Fitting an antibody Fv to a charged patch on mycoredoxin

The site on bacterial mycoredoxin poses a problem of mixed chemistry. Glutamates and arginines lie close to an exposed tryptophan and a methionine, so a binder must accommodate both signs of charge alongside nonpolar surface.

Target sequence: MIKMYTTSWCPDCVAAKTALKKKGLEFEEIDIEQTEGAAEYVMSVNGGRRSVPTLVYQGDAVSLSNFSRAKLDAYLEKHGLQGA

Starting Fv: VH: EVQLQESGPSLVKPSQTLSLTCSVTGDSVSSHSRSWIRKFPGNKLEYMGYIFVGGTTIYHPSLKSRISITRDTSKNQYYLQLNSVTTEDTATYYCARSLGDYWGQGTSVTVSS VL: DIVLTQSPATLSVTPGDSVSLSCRASQSVHRYLHWYQQKSHESPRLLIKYASRLESGIPSRFSGSGSGTDFTLSINSVETEDFGMYFCQQDTQSPLTFGGGTKLEIK

Here is the predicted structure of the unmutated complex.
Amino acid sequence: MIKMYTTSWCPDCVAAKTALKKKGLEFEEIDIEQTEGAAEYVMSVNGGRRSVPTLVYQGDAVSLSNFSRAKLDAYLEKHGLQGA
Amino acid sequence: EVQLQESGPSLVKPSQTLSLTCSVTGDSVSSHSRSWIRKFPGNKLEYMGYIFVGGTTIYHPSLKSRISITRDTSKNQYYLQLNSVTTEDTATYYCARSLGDYWGQGTSVTVSS
Amino acid sequence: DIVLTQSPATLSVTPGDSVSLSCRASQSVHRYLHWYQQKSHESPRLLIKYASRLESGIPSRFSGSGSGTDFTLSINSVETEDFGMYFCQQDTQSPLTFGGGTKLEIK
């Protein structure tokens, strides 16, 4: 299951969610302003920055801030998640 | 009830290593990120660094060459080590849970010959 | 580093007055600006998270506003227990930084 660390106001997060939904991929959303410890985790994997959206799959975290489909597609290809 | 308590020397000589302990009660030291913060004379606060739940550390760039933050889950403690201190390291040192939702009482450390 | 500039440095008031404390960031911190109170001989206490979210147990006379670079902590009808230091703090990126503080003191 892909985890996506997000905020409710983030345009890049909306773009990333939309792109994952169009690919038919399921994901768990974690709002870093609502879930205790989520912001700190995001900072720990992003060099101290609150960078959203951040995807995690099988322990591999990547920031998709300044979202592009190319960033998402590269991550999905790395993990064999390019849809059915 | 979550509590944090700093302990260590109140006086350290220049060039020595400052070692402080934070004893944690009411939760596990590894369940949250843990930080060290200091307050200089004149009321300036500085985040020195933090250890995250997964064990990754991030340090203030000005301290990176001489700071270490570690933890010991069996003792429910975490530690600050600051090498090569100078009089500019004189401050009140706080341990804190997460990035500041619970603070210890603070311990005053003077660096003087 | 993100610099937080607080003003005024000192605010002298009589209990019952309403006050506003300013914090300005050198670059946008979005809403990741938090307010702490520190009374004499005490540790800092978190008052407000995310610019305007009042922490549990904090009196409703405290409120916060702002986003981006300009932030305000307001205290409606100051009580004697409110005198002390107030710090703003950002956690958008490391190093996490505090403002220089505002001392709220009795006139």

All structures and outcomes here come from structure prediction, so they are plausible estimates and not measurements. The prefixes H: and L: mark the binder's heavy and light chains, each numbered sequentially, and unprefixed residues belong to the target. Initially, the heavy chain meets Glu36 and the helical Glu40, Met43 and Ser44, while the light chain meets loops bearing Trp9, Glu33, Gly48, Arg49 and Arg50.

The first variant puts threonine in place of H:Ser30, a CDR-H1 residue with no stable target contact. Interaction with the target is predicted to be essentially unaffected. Threonine makes no lasting contact either, presumably lying too far away to matter, and serine stays.

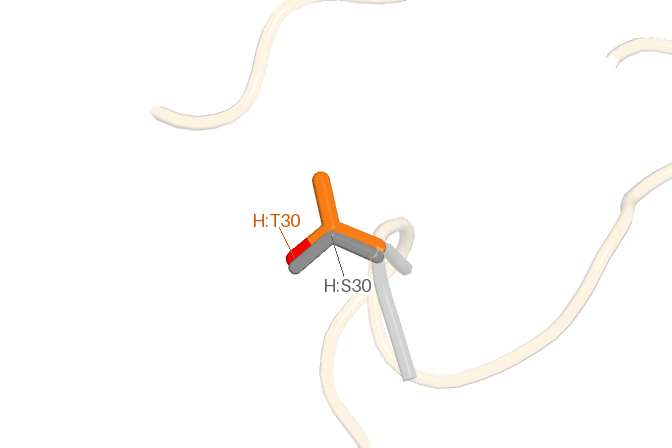
Threonine in place of H:Ser30, with the old side chain gray and the new one orange; target residues, blue in close-ups, are too distant to appear. These views use one predicted model apiece and draw its polar contacts as dashes; the text goes by what most predictions agree on, which may be fewer bonds.

Next, phenylalanine replaces H:Leu99, which rests against Glu40 and Met43 from CDR-H3. The swap is likely an improvement. Phenylalanine keeps the same partners, although H:Ser33 loses its hydrogen bond to Glu40. A broad ring may cover this stretch of helix more fully, and the variant becomes the running best.

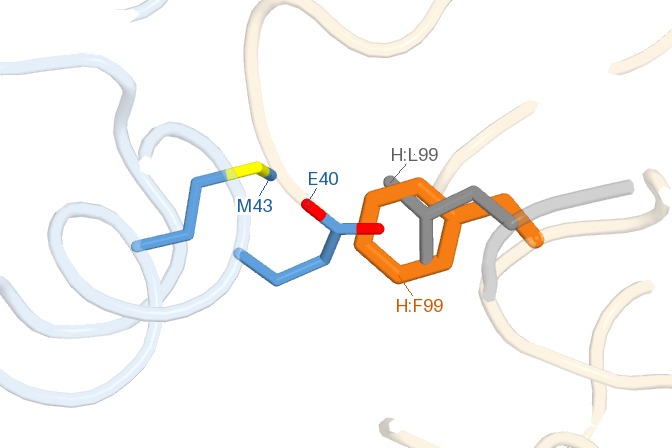
Phenylalanine in place of H:Leu99, with Glu40 and Met43.

Glutamine in place of L:Arg31 is paired with arginine in place of L:Leu96. In the running best, the old residues only graze Glu33 and Met43, respectively. The pair is predicted to be strongly unfavorable for binding and is dropped. No reliable arrangement of the complex emerges, so contacts cannot explain the loss or apportion it.

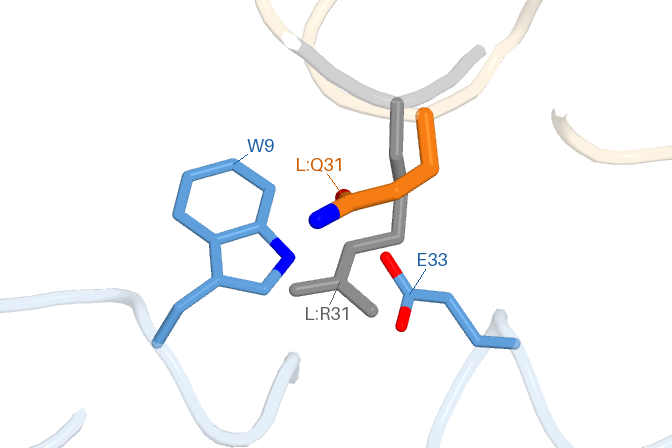
Glutamine in place of L:Arg31, with Trp9 and Glu33.

Another variant has lysine in place of L:Tyr32 and glutamine in place of L:Ser94. The CDR-L1 tyrosine lies against Trp9, Glu33 and Arg50 and hydrogen-bonds to Glu33, while the CDR-L3 serine bonds to Gly48, backbone to backbone. This variant is modelled as a far worse binder than the running best. Its placement is too uncertain to read contacts from, and neither swap is kept.

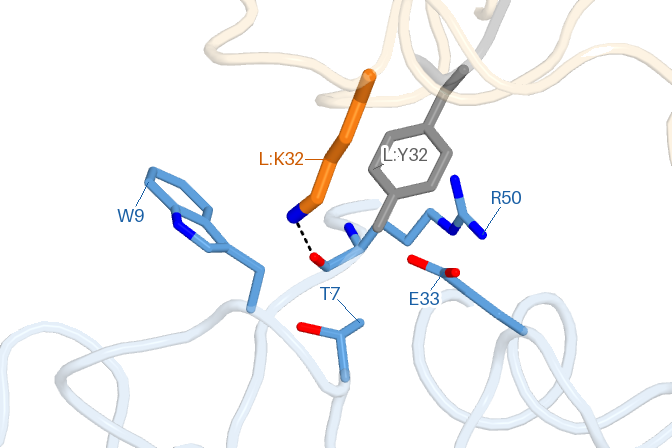
Lysine in place of L:Tyr32, with Thr7, Trp9, Glu33 and Arg50.

Glycine then replaces L:Asp91 in CDR-L3, which holds Arg50 through a salt bridge and a backbone hydrogen bond. The variant is expected to bind less strongly. The backbone bond survives, but the salt bridge disappears, as does the bond from L:Tyr32 to Glu33. Charge pairing with Arg50 appears valuable, and aspartate stays.

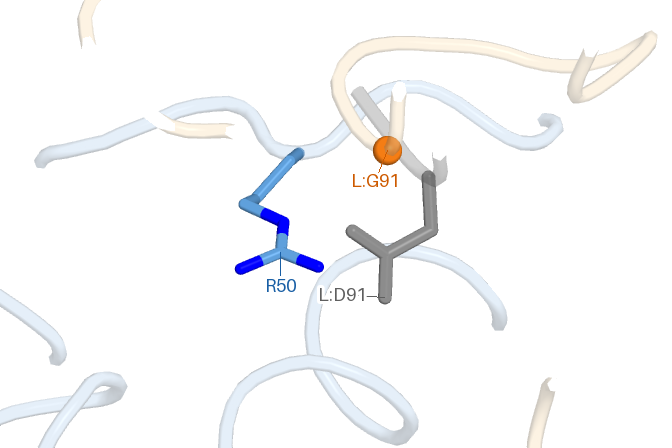
Glycine in place of L:Asp91, with Arg50.

Histidine in place of H:Ser98, which hydrogen-bonds to Glu40, accompanies asparagine in place of L:Tyr32, the neighbor of Trp9, Glu33 and Arg50. By prediction, this mutant should bind much as the running best does. Histidine bonds to Glu36 and leans on Glu40, while asparagine touches and bonds to Arg50 but gives up Trp9 and Glu33. Gains may offset losses, and neither swap is adopted.

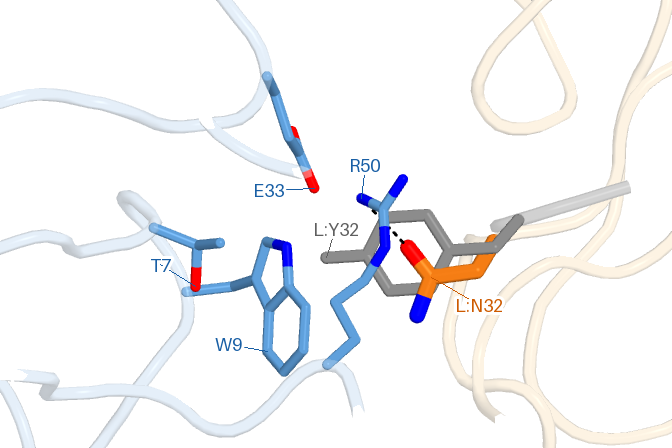
Asparagine in place of L:Tyr32, with Thr7, Trp9, Glu33 and Arg50.

Lysine in place of L:Tyr32 is now tried alone, removing the ring from among those same target residues. Interaction is predicted to be disfavored, and the swap is discarded. Lysine touches only Arg50, and L:Asp91 loses its backbone bond to that arginine. A positive charge probably sits poorly here. The earlier lysine pair fares worse still, suggesting that glutamine at L:94 adds its own cost.

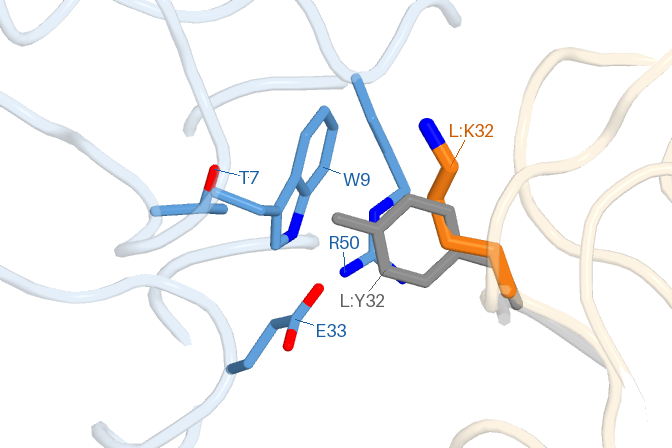
Lysine alone in place of L:Tyr32, with Thr7, Trp9, Glu33 and Arg50.

Tryptophan in place of L:Tyr32 comes with asparagine in place of L:Tyr50, a CDR-L2 residue that, like L:Tyr32, lies against Glu33. In the model, the pair is an improvement and becomes the running best. Tryptophan retains Trp9, Arg50 and the hydrogen bond to Glu33, and also reaches Ile32, whereas asparagine scarcely meets Glu33. The larger ring is a plausible cause, though this variant cannot separate the swaps.

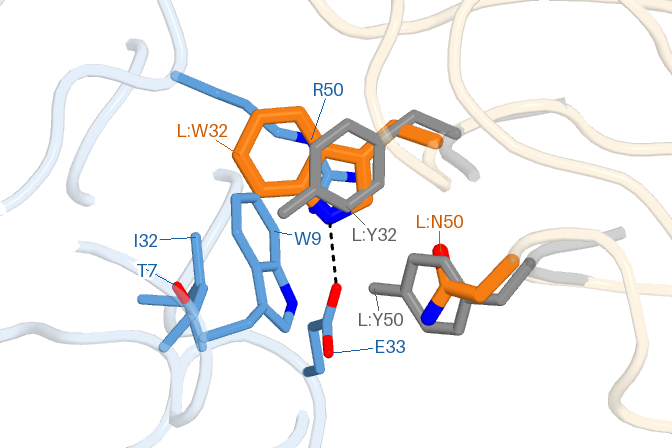
Tryptophan in place of L:Tyr32 and asparagine in place of L:Tyr50, with Trp9, Ile32, Glu33 and Arg50.

Tyrosine next replaces L:Thr92, whose backbone bonds to that of Arg50. The swap is computed to be unfavorable for binding and is set aside. Tyrosine preserves the backbone bond and adds packing and a hydrogen bond with Arg49, while L:Trp32 reaches Thr7. These added contacts leave the decline unexplained.

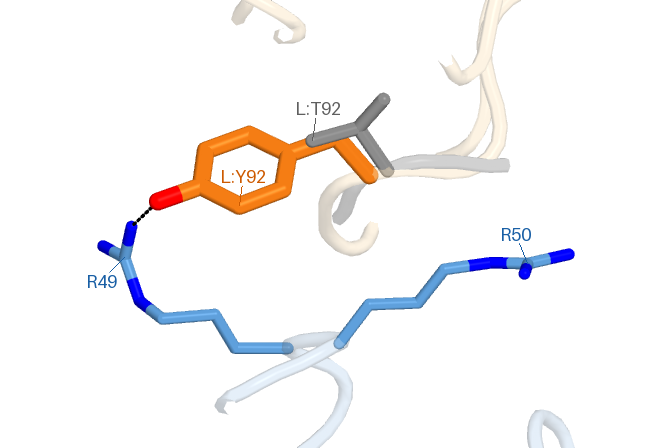
Tyrosine in place of L:Thr92, with Arg49 and Arg50.

Glutamine in place of H:Thr56 is combined with lysine in place of L:Asn50, where the old residues just brush Ser44 and Glu33, respectively. The variant is predicted to be a much poorer binder than the running best, which stands. Glutamine remains marginal and lysine bonds to the Glu33 backbone, but H:His32 and H:Arg97 lose their hydrogen bond and salt bridge to Glu36. The Fv may have shifted, through either swap.

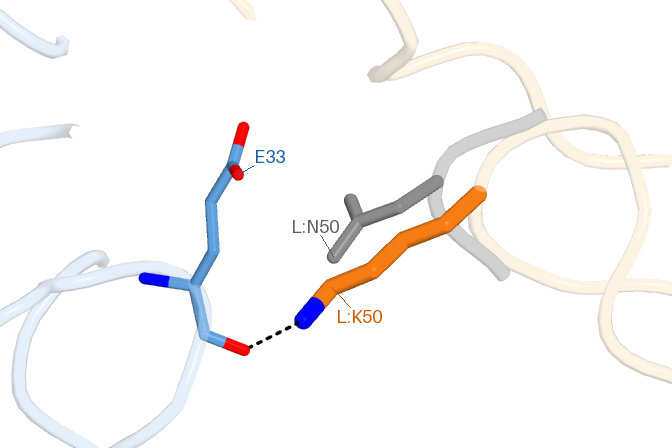
Lysine in place of L:Asn50, with Glu33.

Tyrosine in place of L:Asn50 restores the original residue where asparagine hardly reaches Glu33. This variant is expected to bind more strongly and becomes the running best. The ring lies against Glu33 and hydrogen-bonds to Arg50, apparently outweighing the loss of contact between L:Trp32 and Ile32. Since L:Trp32 is now the only difference from the earlier H:Phe99 design, the tryptophan can be credited with a predicted gain of its own.

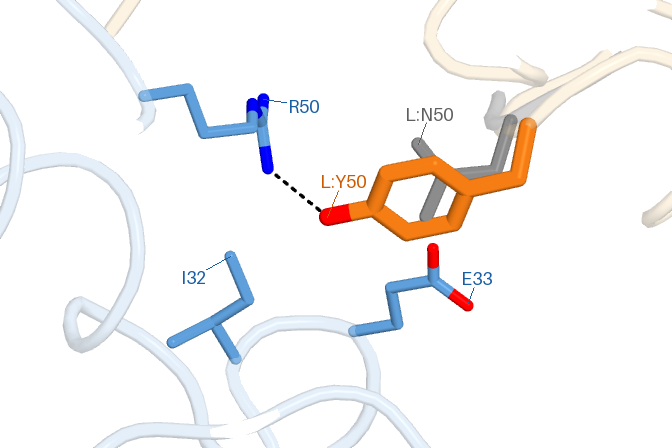
Tyrosine in place of L:Asn50, with Ile32, Glu33 and Arg50.

Tryptophan then replaces L:Tyr50, the link between Glu33 and Arg50. The mutant should, by prediction, bind less avidly than the running best. The indole touches both residues but makes no hydrogen bond to Arg50. The tyrosine hydroxyl seems to matter more than extra ring area, and tyrosine stays.

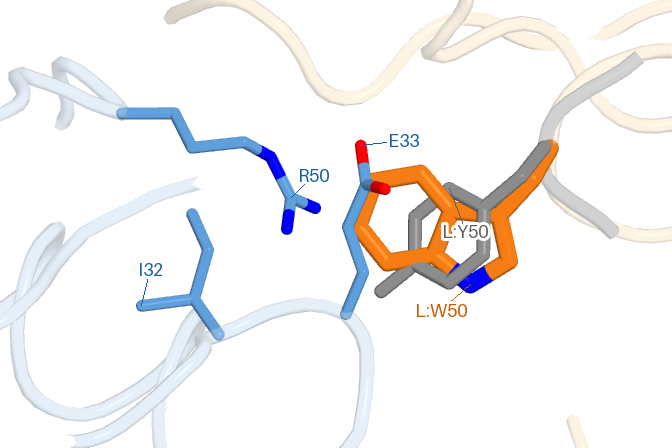
Tryptophan in place of L:Tyr50, with Ile32, Glu33 and Arg50.

Methionine in place of H:Phe52, which covers Glu40 and Ser44 from CDR-H2, is joined by valine in place of L:His30, which touches Trp9. Interaction is predicted to be disfavored, and both are dropped. Each new residue keeps its partners, but H:His32 and H:Arg97 release Glu36, and H:Ser98 turns to it from Glu40. Losing either ring might unsettle this polar network.

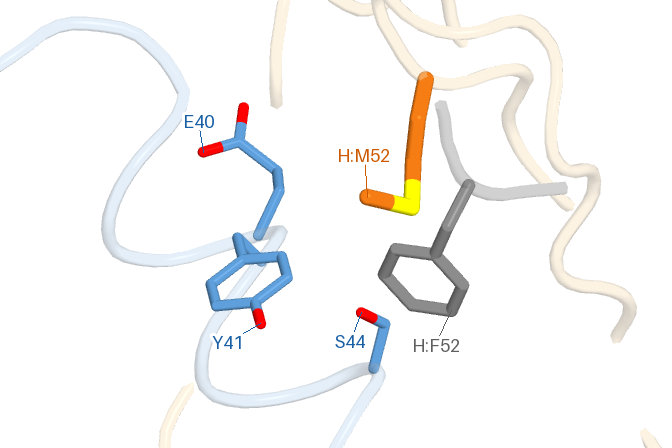
Methionine in place of H:Phe52, with Glu40, Tyr41 and Ser44.

Phenylalanine replaces L:Leu96, a CDR-L3 residue at the fringe of Met43. The swap is likely a setback and is not retained. Both the new ring and H:Phe52 now press against Met43, and H:Ser33 bonds to Glu40, so the contacts offer no clear reason for the result.

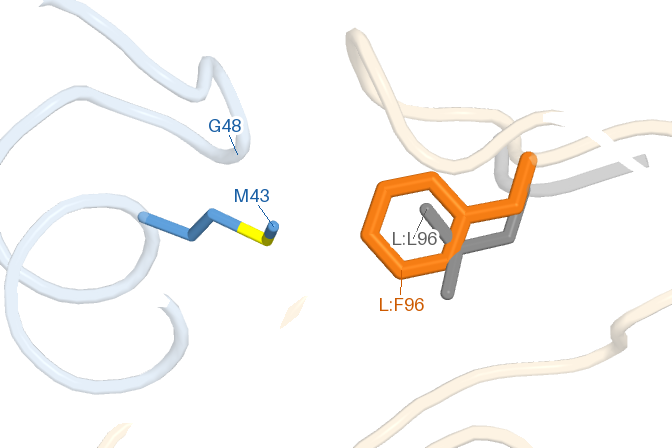
Phenylalanine in place of L:Leu96, with Met43 and Gly48.

Methionine in place of H:Phe99 and serine in place of L:Tyr50 remove the rings that meet Glu40 and Met43, and Glu33 and Arg50, respectively. The pair is modelled as highly unfavorable for binding and is discarded. Methionine only skims Glu40, and serine only skims Glu33. Lost coverage in both places probably contributes, in unknown shares.

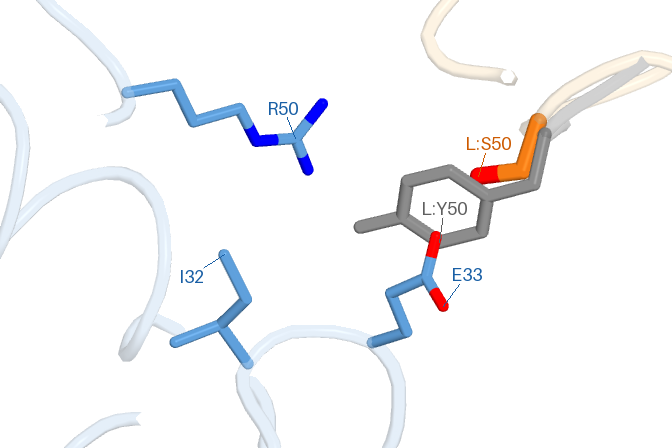
Serine in place of L:Tyr50, with Ile32, Glu33 and Arg50.

Isoleucine in place of H:Phe99 alters the residue lying over Glu40 and Met43. The variant is predicted to be a worse binder than the running best, so phenylalanine stays. Isoleucine loses Met43 and makes little contact with Glu40. As leucine also trails phenylalanine, shape and reach seem to matter beyond hydrophobicity alone.

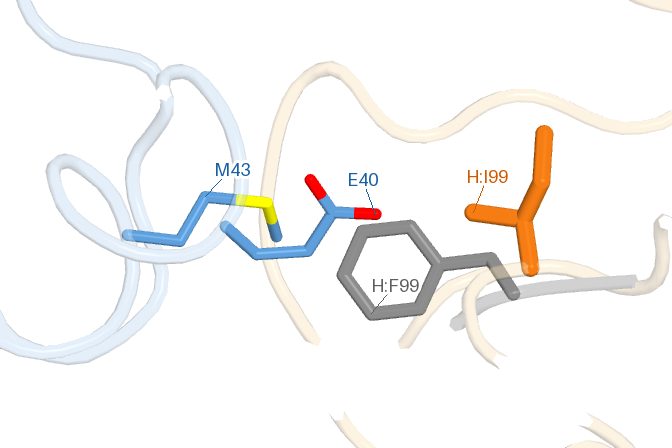
Isoleucine in place of H:Phe99, with Glu40 and Met43.

The best design overall carries phenylalanine in place of H:Leu99 and tryptophan in place of L:Tyr32. Its interface is modelled with confidence, and it is predicted to bind far better than the starting Fv.

Final Fv: VH: EVQLQESGPSLVKPSQTLSLTCSVTGDSVSSHSRSWIRKFPGNKLEYMGYIFVGGTTIYHPSLKSRISITRDTSKNQYYLQLNSVTTEDTATYYCARSFGDYWGQGTSVTVSS VL: DIVLTQSPATLSVTPGDSVSLSCRASQSVHRWLHWYQQKSHESPRLLIKYASRLESGIPSRFSGSGSGTDFTLSINSVETEDFGMYFCQQDTQSPLTFGGGTKLEIK

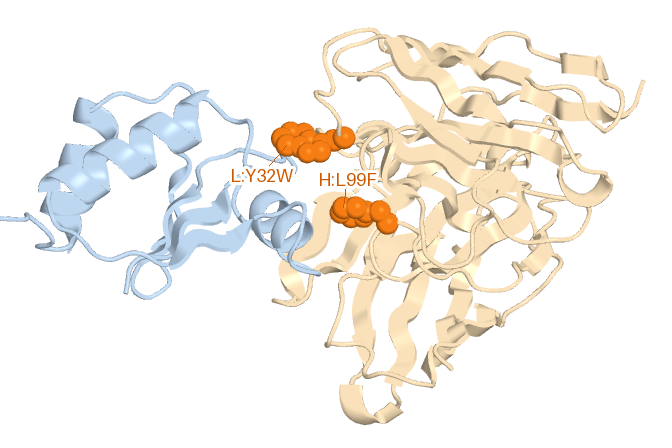
The final complex, with the target pale blue, the binder pale orange and the side chains that differ from the start as orange spheres.

For this target, the predictions favor aromatic rings at selected positions, supported by paired charges. H:99 is best served by phenylalanine over Glu40 and Met43, L:32 by tryptophan touching Trp9 and Arg50 and bonding to Glu33, and L:50 by tyrosine linking Glu33 with Arg50. Aspartate at L:91 should remain to pair with Arg50. The favored design also holds Glu36 through H:His32 and H:Arg97, and bonds to the Gly48–Arg50 loop through the CDR-L3 backbone.

The predictions discourage lysine at L:32, glycine at L:91 and aliphatic residues at H:99 and, less directly, changes that pull H:His32 and H:Arg97 off Glu36. They also warn against indiscriminate bulk, since tryptophan at L:50, tyrosine at L:92 and phenylalanine at L:96 each add packing yet weaken predicted binding.